# A nanobody against a plant SGNH hydrolase, swap by swap

The starting design is a 125-residue nanobody (VHH) that rests its CDR2 and CDR3 loops against a largely helical surface of its target, an SGNH hydrolase-type esterase domain-containing protein from Mesangiospermae. Nothing here is assayed: all structures and effects on binding are a model's predictions.

Target sequence: MRPKIYLFGDSITEESFSFADGGWGASLVHHFSRTVDVVVRGYSGYNTRWALIALDKVFPPPEKEAPVAVTVFFGANDACLPDRSCAFQHVPIDEYKNNLSSIVSFLKIFVGFQKRWPGTNIILITPPPIDEDGRLLHPYVENASGLPERTNEAAGAYANACVAIARQCGILVVDLWTKMQEFPGWQKAYLSDGLHLTQGGNRIVFEEVIAKLREAGLSLETLPVDLPRFDQIDYNDPVKAFEY

Starting design: QVQLVESGGGLVQAGGSLRLSCAASGSDFRFDVMGWYRQAPGKQRELVAAILFYRYIEYADSVKGRFTISRGNAKNTVYLQMNSLSVEDTAVYYCAAVDLADIPNGDLDKDLKYWGQGTQVTVSS

Predicted complex (target, then binder):
């Protein structure tokens, strides 16, 4: 059986299989062809409060093998400003930090319950930076205020909190908020509507996730293929290639 | 203030069965993790079984297939069904509970936050 990698997150994770935008989840499936199954568990609009409630429905039942890695990609909705149109999604920053810590604890307990192996490799991904002009051009509802429902400053505060939790827990993190802003013009190059990812934005997430998986020892060089490649099968004695 | 109260212990012959119960009082909030530990005379306390939410379960190797942990309809109740008991199962059994927020990095090796006073289980040959 192929080991599994779970992608747990909000709309940015739900859309990771978008062909039009070169989705970072689809790119992971292609990259790990025949070595890893990628399981997408993205839930549009979710914050960490709802993610924490959903935990025991999202991950495999106890009889199944635990994932070898999980990405946890939340914060863009938690960071919605509490006095704007998306306030219903807002989670205060101290609660966001506690919810991330609880999700990490769940994943570590879950692996320990099933296997007694080295634990699931957990990768936190920070919220991306926000192009506020993009949000004003693509509002979810009529914008009577003239103000965006989320800001880059707030996303940065939540990204920093996410990095701090990763360090506290001793797990891997992709600081996407910082990484994307390293490129001048990141607003339009990486964000389609000021929040969701272009092909370029998806590429950054894919490359960063691959780098973190490699740090965890999960790479094409270290993961076995599931069955013999065709050039490893002796057509005169094919059964031999399938004997373990 | 949270209190855990165990019940169901007692004397049983080898090969027999017992069912332990534990109820938590003083909180409307469901504990994320509940479990059973045991301590035989002269031995260290050891995990017997733990349940996260309603379905993520860990058993000690020595009890797998014989013991079953479950949670009741009240979210603060946990049970341990013990079958095929042997003299090696004789111990004081403790109920324990903790929330995920109180166990950073999921480290169940640390002392859990809430403990009961224990119930004696004695298995005679």
């Amino acid at each position: 059986m192929r080991p599994k990698i779970y992608l747990f997150g909000d709309s940015i994770t739900e859309e990771s299989f978008s062909f039009a935008d070169g989705g970072w989840g689809a790119s992971l499936v292609h990259h790990f062809s025949r070595t890893v199954d990628v399981v997408v568990r993205g839930y549009s609009g979710y914050n960490t409060r709802w993610a924490l409630i959903a935990l025991d429905k999202v991950f495999p039942p106890p009889e199944k093998e635990a994932p070898v890695a999980v990405t946890v990609f939340f914060g863009a909705n938690d960071a919605c400003l509490p006095d704007r149109s998306c306030a219903f999604q807002h989670v205060p920053i101290d609660e966001y930090k506690n919810n991330l810590s609880s999700i990490v604890s769940f994943l570590k307990i879950f692996v320990g319950f099933q296997k007694r192996w080295p634990g699931t490799n957990i990768i936190l991904i920070t919220p991306p930076p926000i192009d506020e002009d993009g949000r004003l051009l693509h509002p979810y509802v009529e914008n009577a205020s003239g103000l965006p429902e989320r800001t880059n400053e707030a996303a940065g505060a939540y990204a920093n909190a996410c990095v701090a939790i990763a360090r506290q827990c001793g797990i891997l993190v992709v600081d996407l908020w910082t990484k994307m802003q390293e490129f001048p013009g990141w607003q339009k190059a990486y964000l389609s509507d000021g929040l969701h990812l272009t092909q370029g934005g998806n590429r950054i997430v894919f490359e960063e996730v691959i780098a973190k998986l490699r740090e965890a020892g999960l790479s094409l060089e270290t993961l076995p293929v599931d069955l013999p490649r065709f050039d490893q099968i002796d057509y005169n004695d094919p059964v031999k290639a399938f004997e373990y | 203030q949270v209190q855990l109260v165990e019940s169901g212990g007692g004397l049983v012959q080898a090969g027999g069965s017992l069912r332990l119960s534990c109820a938590a009082s003083g909180s409307d909030f469901r504990f994320d993790v509940m479990g059973w530990y045991r301590q035989a005379p002269g031995k260290q306390r050891e995990l017997v079984a733990a349940i996260l939410f309603y379905r993520y379960i860990e058993y000690a190797d020595s009890v797998k297939g014989r013991f079953t942990i479950s949670r009741g309809n009240a979210k603060n109740t946990v049970y341990l069904q013990m079958n095929s008991l042997s003299v090696e199962d004789t111990a004081v059994y403790y109920c324990a509970a903790v929330d995920l927020a109180d166990i950073p990095n999921g480290d169940l090796d640390k002392d859990l936050k809430y403990w009961g006073q224990g119930t004696q289980v004695t298995v005679s040959s």

Residues are numbered sequentially along each chain, not by an antibody scheme. In CDR2, binder Leu52 lies against target Phe106, Ile109 and Phe113, while binder Arg55 and Tyr56 hydrogen-bond to the target backbone near Asp56. In CDR3, binder Leu100 and Leu108 meet the same run of target residues as Leu52, and the loop's backbone hydrogen-bonds to target Ser105. Each variant is built on the best design so far, the baseline, and compared with it.

## CDR2 beside target Asp56

Phe53Arg in CDR2 makes a better predicted binder. The phenylalanine lies against target Asp56 and Phe106. Arginine gives up the Phe106 contact but forms a salt bridge with Asp56 and a hydrogen bond to the backbone of target Leu52. A positive, hydrogen-donating group probably suits this acidic spot better than a nonpolar ring. This variant becomes the baseline.

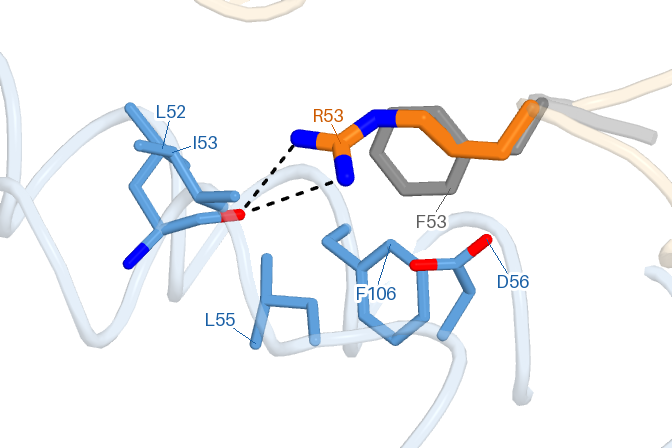
Phe53Arg, with the old side chain in gray, the new one in orange, and target Leu52, Ile53, Leu55, Asp56 and Phe106 in blue. In every panel, a dashed line is a polar contact in that particular model; the text counts only contacts that most of the models share.

## Binder position 58 and the middle of CDR3

Glu58His in CDR2 with Gly106Glu in CDR3 gives a far poorer predicted binder. In the baseline, Glu58 leans on target Phe113 and pairs with target Lys115, while Gly106 grazes target Ile109. The variant cannot be placed reliably on the target, so there are no new contacts to read and neither swap can be singled out.

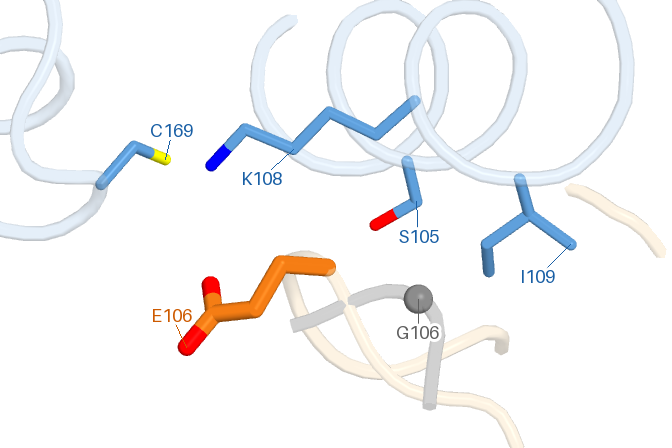
Gly106Glu, with target Ser105, Lys108, Ile109 and Cys169.

With Gly106Glu alone, the design is also a far poorer predicted binder, so this swap suffices for a large loss. The glutamate finds no lasting partner, and the salt bridges of binder Arg53 and Glu58 both disappear, although binder Leu100 gains a backbone hydrogen bond to target Ser105. Glycine is small and allows unusual backbone angles, so replacing it may disturb how the whole nanobody sits.

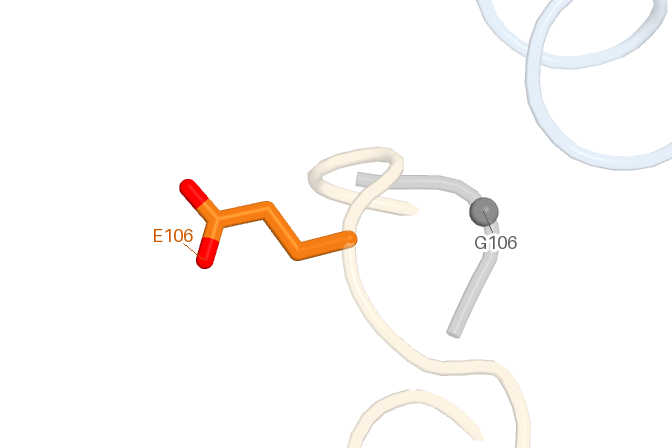
Gly106Glu, with the old binder laid onto the new pose and no target residue near enough to draw.

Pro104Thr in CDR3 yields about as good a predicted binder as the baseline. Proline only brushes target Ser101 and Ser105, whereas threonine settles against Ser101. Changes elsewhere seem to cancel: for example, binder Asp61 gains a salt bridge with target Lys115, while binder Arg55 loses its hydrogen bond to the target backbone. Proline stays.

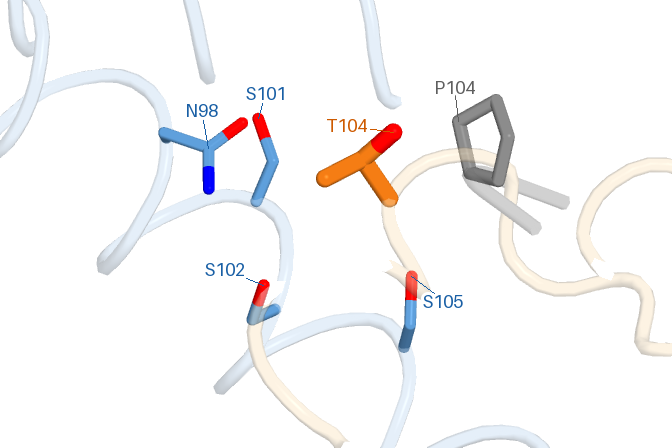
Pro104Thr, with target Asn98, Ser101, Ser102 and Ser105.

The Gly106Arg variant is a much poorer predicted binder. Arginine holds no stable contact with the target, and binder Ile103 loses its backbone hydrogen bond to target Ser105 as binder Leu100 gains one. Since both charges fare badly here, the likelier cause is the loss of glycine's small size or backbone freedom.

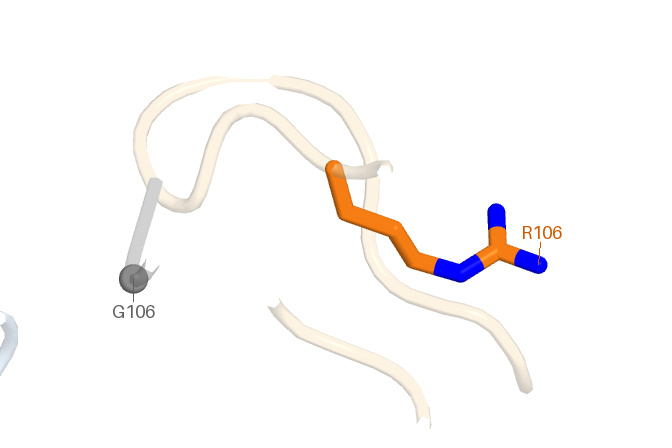
Gly106Arg, with the old binder overlaid on the new pose and no target residue within drawing range.

## CDR2 and the patch around target Phe113

Together, Ile57Thr and Glu58Asp produce a better predicted binder. Ile57 skims target Pro62 and Phe113, and threonine skims only Phe113. Asp58, though shorter than glutamate, keeps both the contact with Phe113 and the salt bridge with target Lys115. These nearly unchanged contacts do not explain the gain, and neither swap can take the credit alone. Both join Arg53 in the baseline.

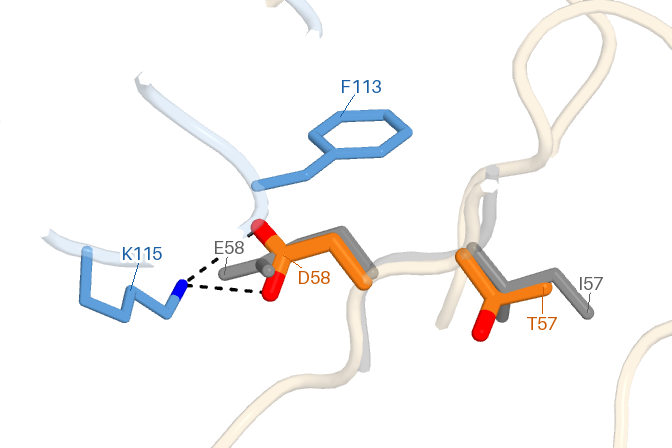
Glu58Asp and Ile57Thr, with target Phe113 and Lys115.

Combining Val33Ile in CDR1 with Leu52Val gives a poorer predicted binder. Either residue at binder position 33 only just reaches target Ile109. Binder Leu52, however, spans target Phe106, Ile109, Phe110 and Phe113, and valine retains only Ile109. The Asp58 salt bridge to target Lys115 also goes. Valine is plausibly too short for this hydrophobic patch, though its effect is not isolated.

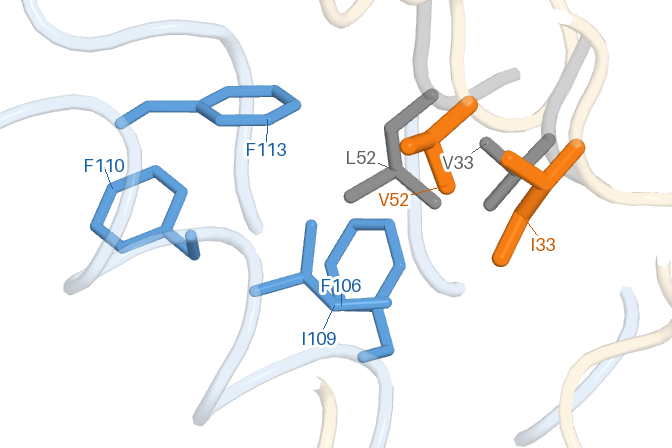
Leu52Val and Val33Ile, with target Phe106, Ile109, Phe110 and Phe113.

When Leu52Val is paired with Tyr56Phe, the result is a far poorer predicted binder. Valine again misses target Phe110 and Phe113. The new phenylalanine still lies among target Asp56, Pro62, Phe106 and Phe110, but lacks tyrosine's hydrogen bonds to the backbone of target Phe59 and Pro60. Binder Arg53 and Asp58 lose their salt bridges too. The tyrosine hydroxyl may help hold CDR2 in register, but both swaps could contribute.

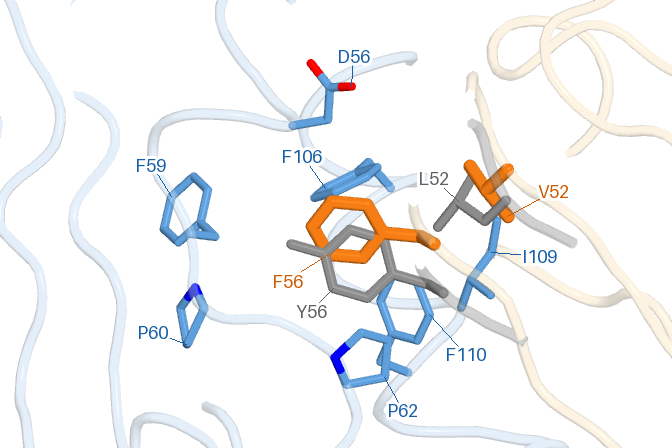
Tyr56Phe and Leu52Val, with target residues including Phe59, Pro60, Phe106 and Ile109.

## Both loops around target Phe106

Ile51Phe in CDR2 plus Leu100Gly in CDR3 makes a much poorer predicted binder. In the baseline, Ile51 has only a glancing contact with target Phe113, while Leu100 covers target Ser102, Ser105 and Phe106. No trustworthy arrangement of the new complex emerges. Glycine removes a packing side chain and phenylalanine might crowd the nanobody itself, but their roles in the loss remain conjecture.

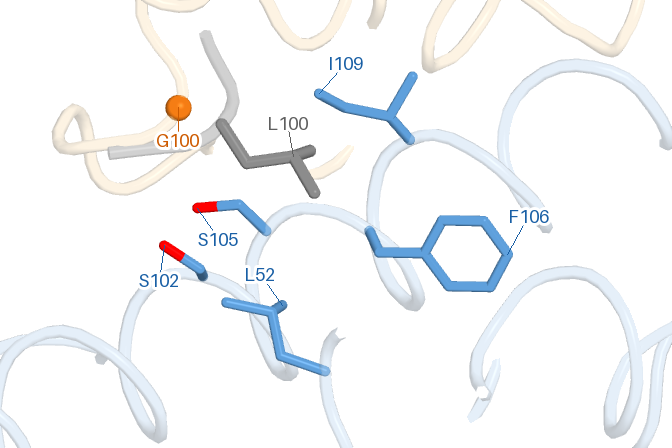
Leu100Gly, with target Leu52, Ser102, Ser105, Phe106 and Ile109.

Leu52Met leaves the design a far poorer predicted binder. Methionine keeps target Phe106 and Ile109 but lets go of Phe110 and Phe113, and binder Leu108 comes off Ile109. Shorter valine and longer, more flexible methionine both cover less of the patch, suggesting that leucine's branched shape matters beyond its hydrophobicity.

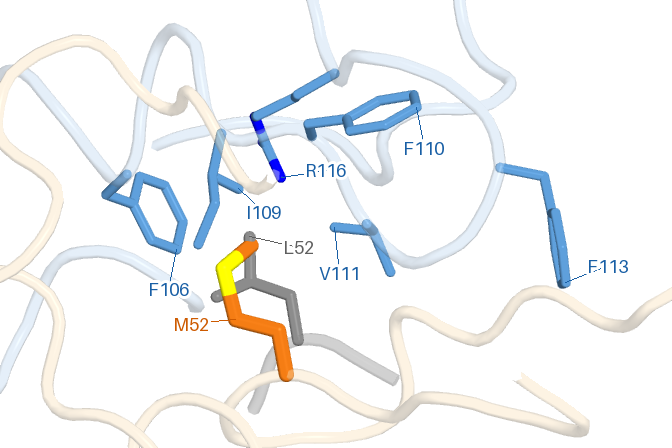
Leu52Met, with target residues including Phe106, Ile109, Phe110 and Phe113.

The variant carrying Arg53Trp and Tyr56Met is a far poorer predicted binder. Its position on the target is too uncertain for contacts to explain why. Chemically, tryptophan cannot replace arginine's salt bridge with target Asp56, and methionine has neither tyrosine's ring nor its hydroxyl, so either swap could be responsible.

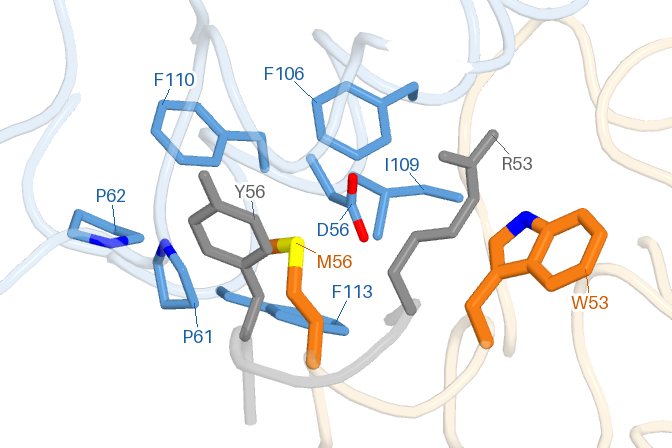
Tyr56Met and Arg53Trp, with target residues including Asp56, Pro62, Phe106 and Phe110.

Tyr56Val results in a much poorer predicted binder. Tyrosine links the target's Phe59 and Pro60 backbone with its aromatic patch, whereas valine keeps no consistent contact. Binder Leu52 also slips off target Phe110 and Phe113, although binder Arg55 now reaches Phe110. All the replacements tried at position 56 fit the idea that this site favors a ring and a hydroxyl together.

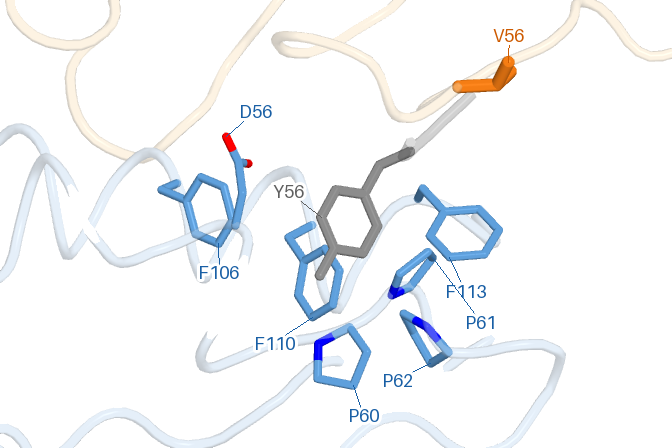
Tyr56Val, with target residues including Asp56, Pro60, Phe106, Phe110 and Phe113.

## The flanks at target Pro62 and Ser105

With Arg55Tyr and Gly106Tyr, the nanobody is a far poorer predicted binder. Tyr55 lies against target Asp56 and Pro61, without arginine's hydrogen bond to the Asp56 backbone or its contact with Pro62. Tyr106 finds no steady partner, and the backbone hydrogen bond to target Ser105 again passes from binder Ile103 to Leu100. This echoes Gly106Arg, so the cost of Arg55Tyr itself is unclear.

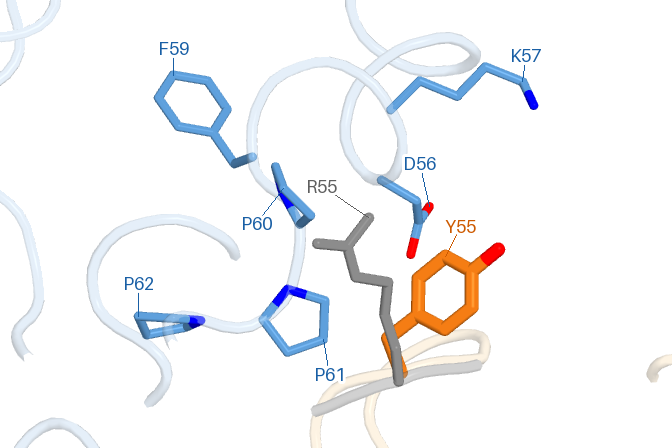
Arg55Tyr, with target Asp56, Lys57, Phe59, Pro60, Pro61 and Pro62.

Arg53Tyr with Leu100Thr gives a poorer predicted binder. Tyr53 touches target Leu52 but makes neither arginine's hydrogen bond there nor its salt bridge with target Asp56. Thr100 trades leucine's packing for a hydrogen bond to target Ser105 and a contact with target Cys169. The nanobody sits differently, so the loss may reflect the whole rearrangement as much as either side chain.

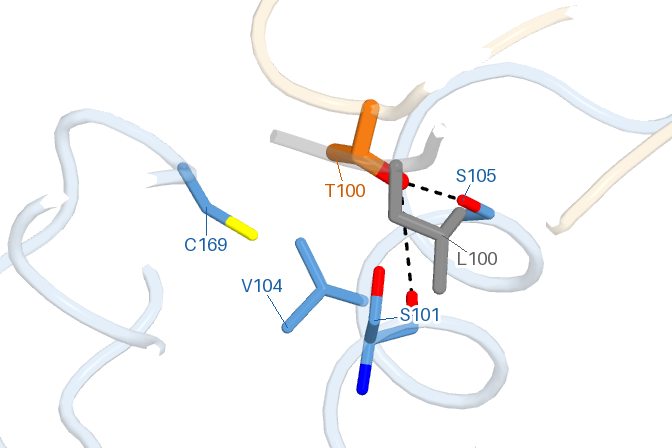
Leu100Thr, with the old binder laid onto the new pose beside target Ser101, Val104, Ser105 and Cys169.

## The interface as a whole

The best design carries Phe53Arg, Ile57Thr and Glu58Asp. It is a far better predicted binder than the starting design, and its interface is modelled with moderate confidence.

Final design: QVQLVESGGGLVQAGGSLRLSCAASGSDFRFDVMGWYRQAPGKQRELVAAILRYRYTDYADSVKGRFTISRGNAKNTVYLQMNSLSVEDTAVYYCAAVDLADIPNGDLDKDLKYWGQGTQVTVSS

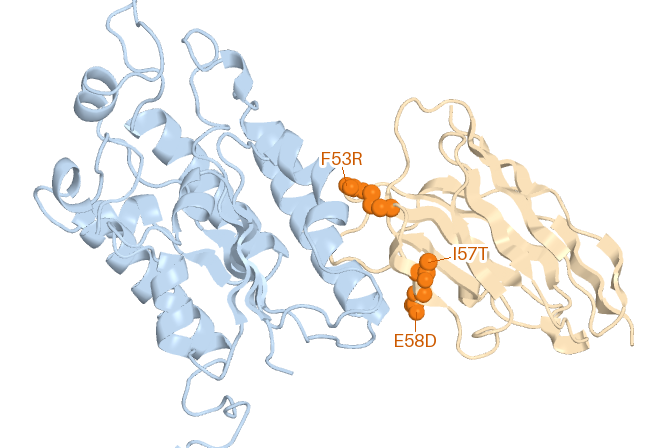
The whole final complex, with the target in pale blue, the binder in pale orange and the side chains that differ from the start as orange spheres.

The predictions favor a closely fitted hydrophobic center over target Phe106, Ile109, Phe110 and Phe113. The binder supplies it with leucine at 52, supported by Leu100 and Leu108, and tyrosine at 56, which also hydrogen-bonds to the neighboring target loop.

Around that center they favor complementary charges: arginine at binder position 53 for target Asp56, and aspartate at 58 for target Lys115, the latter tested only alongside Thr57. Binder Arg55 hydrogen-bonds to the target backbone, and CDR3 makes backbone hydrogen bonds with target Ser102 and Ser105.

The predictions argue most directly against adding a large or charged side chain at binder Gly106, changing the shape of binder Leu52, or shrinking binder Tyr56. Variants that give up Arg53, Arg55 or Leu100 also fare worse, though always with a second swap present.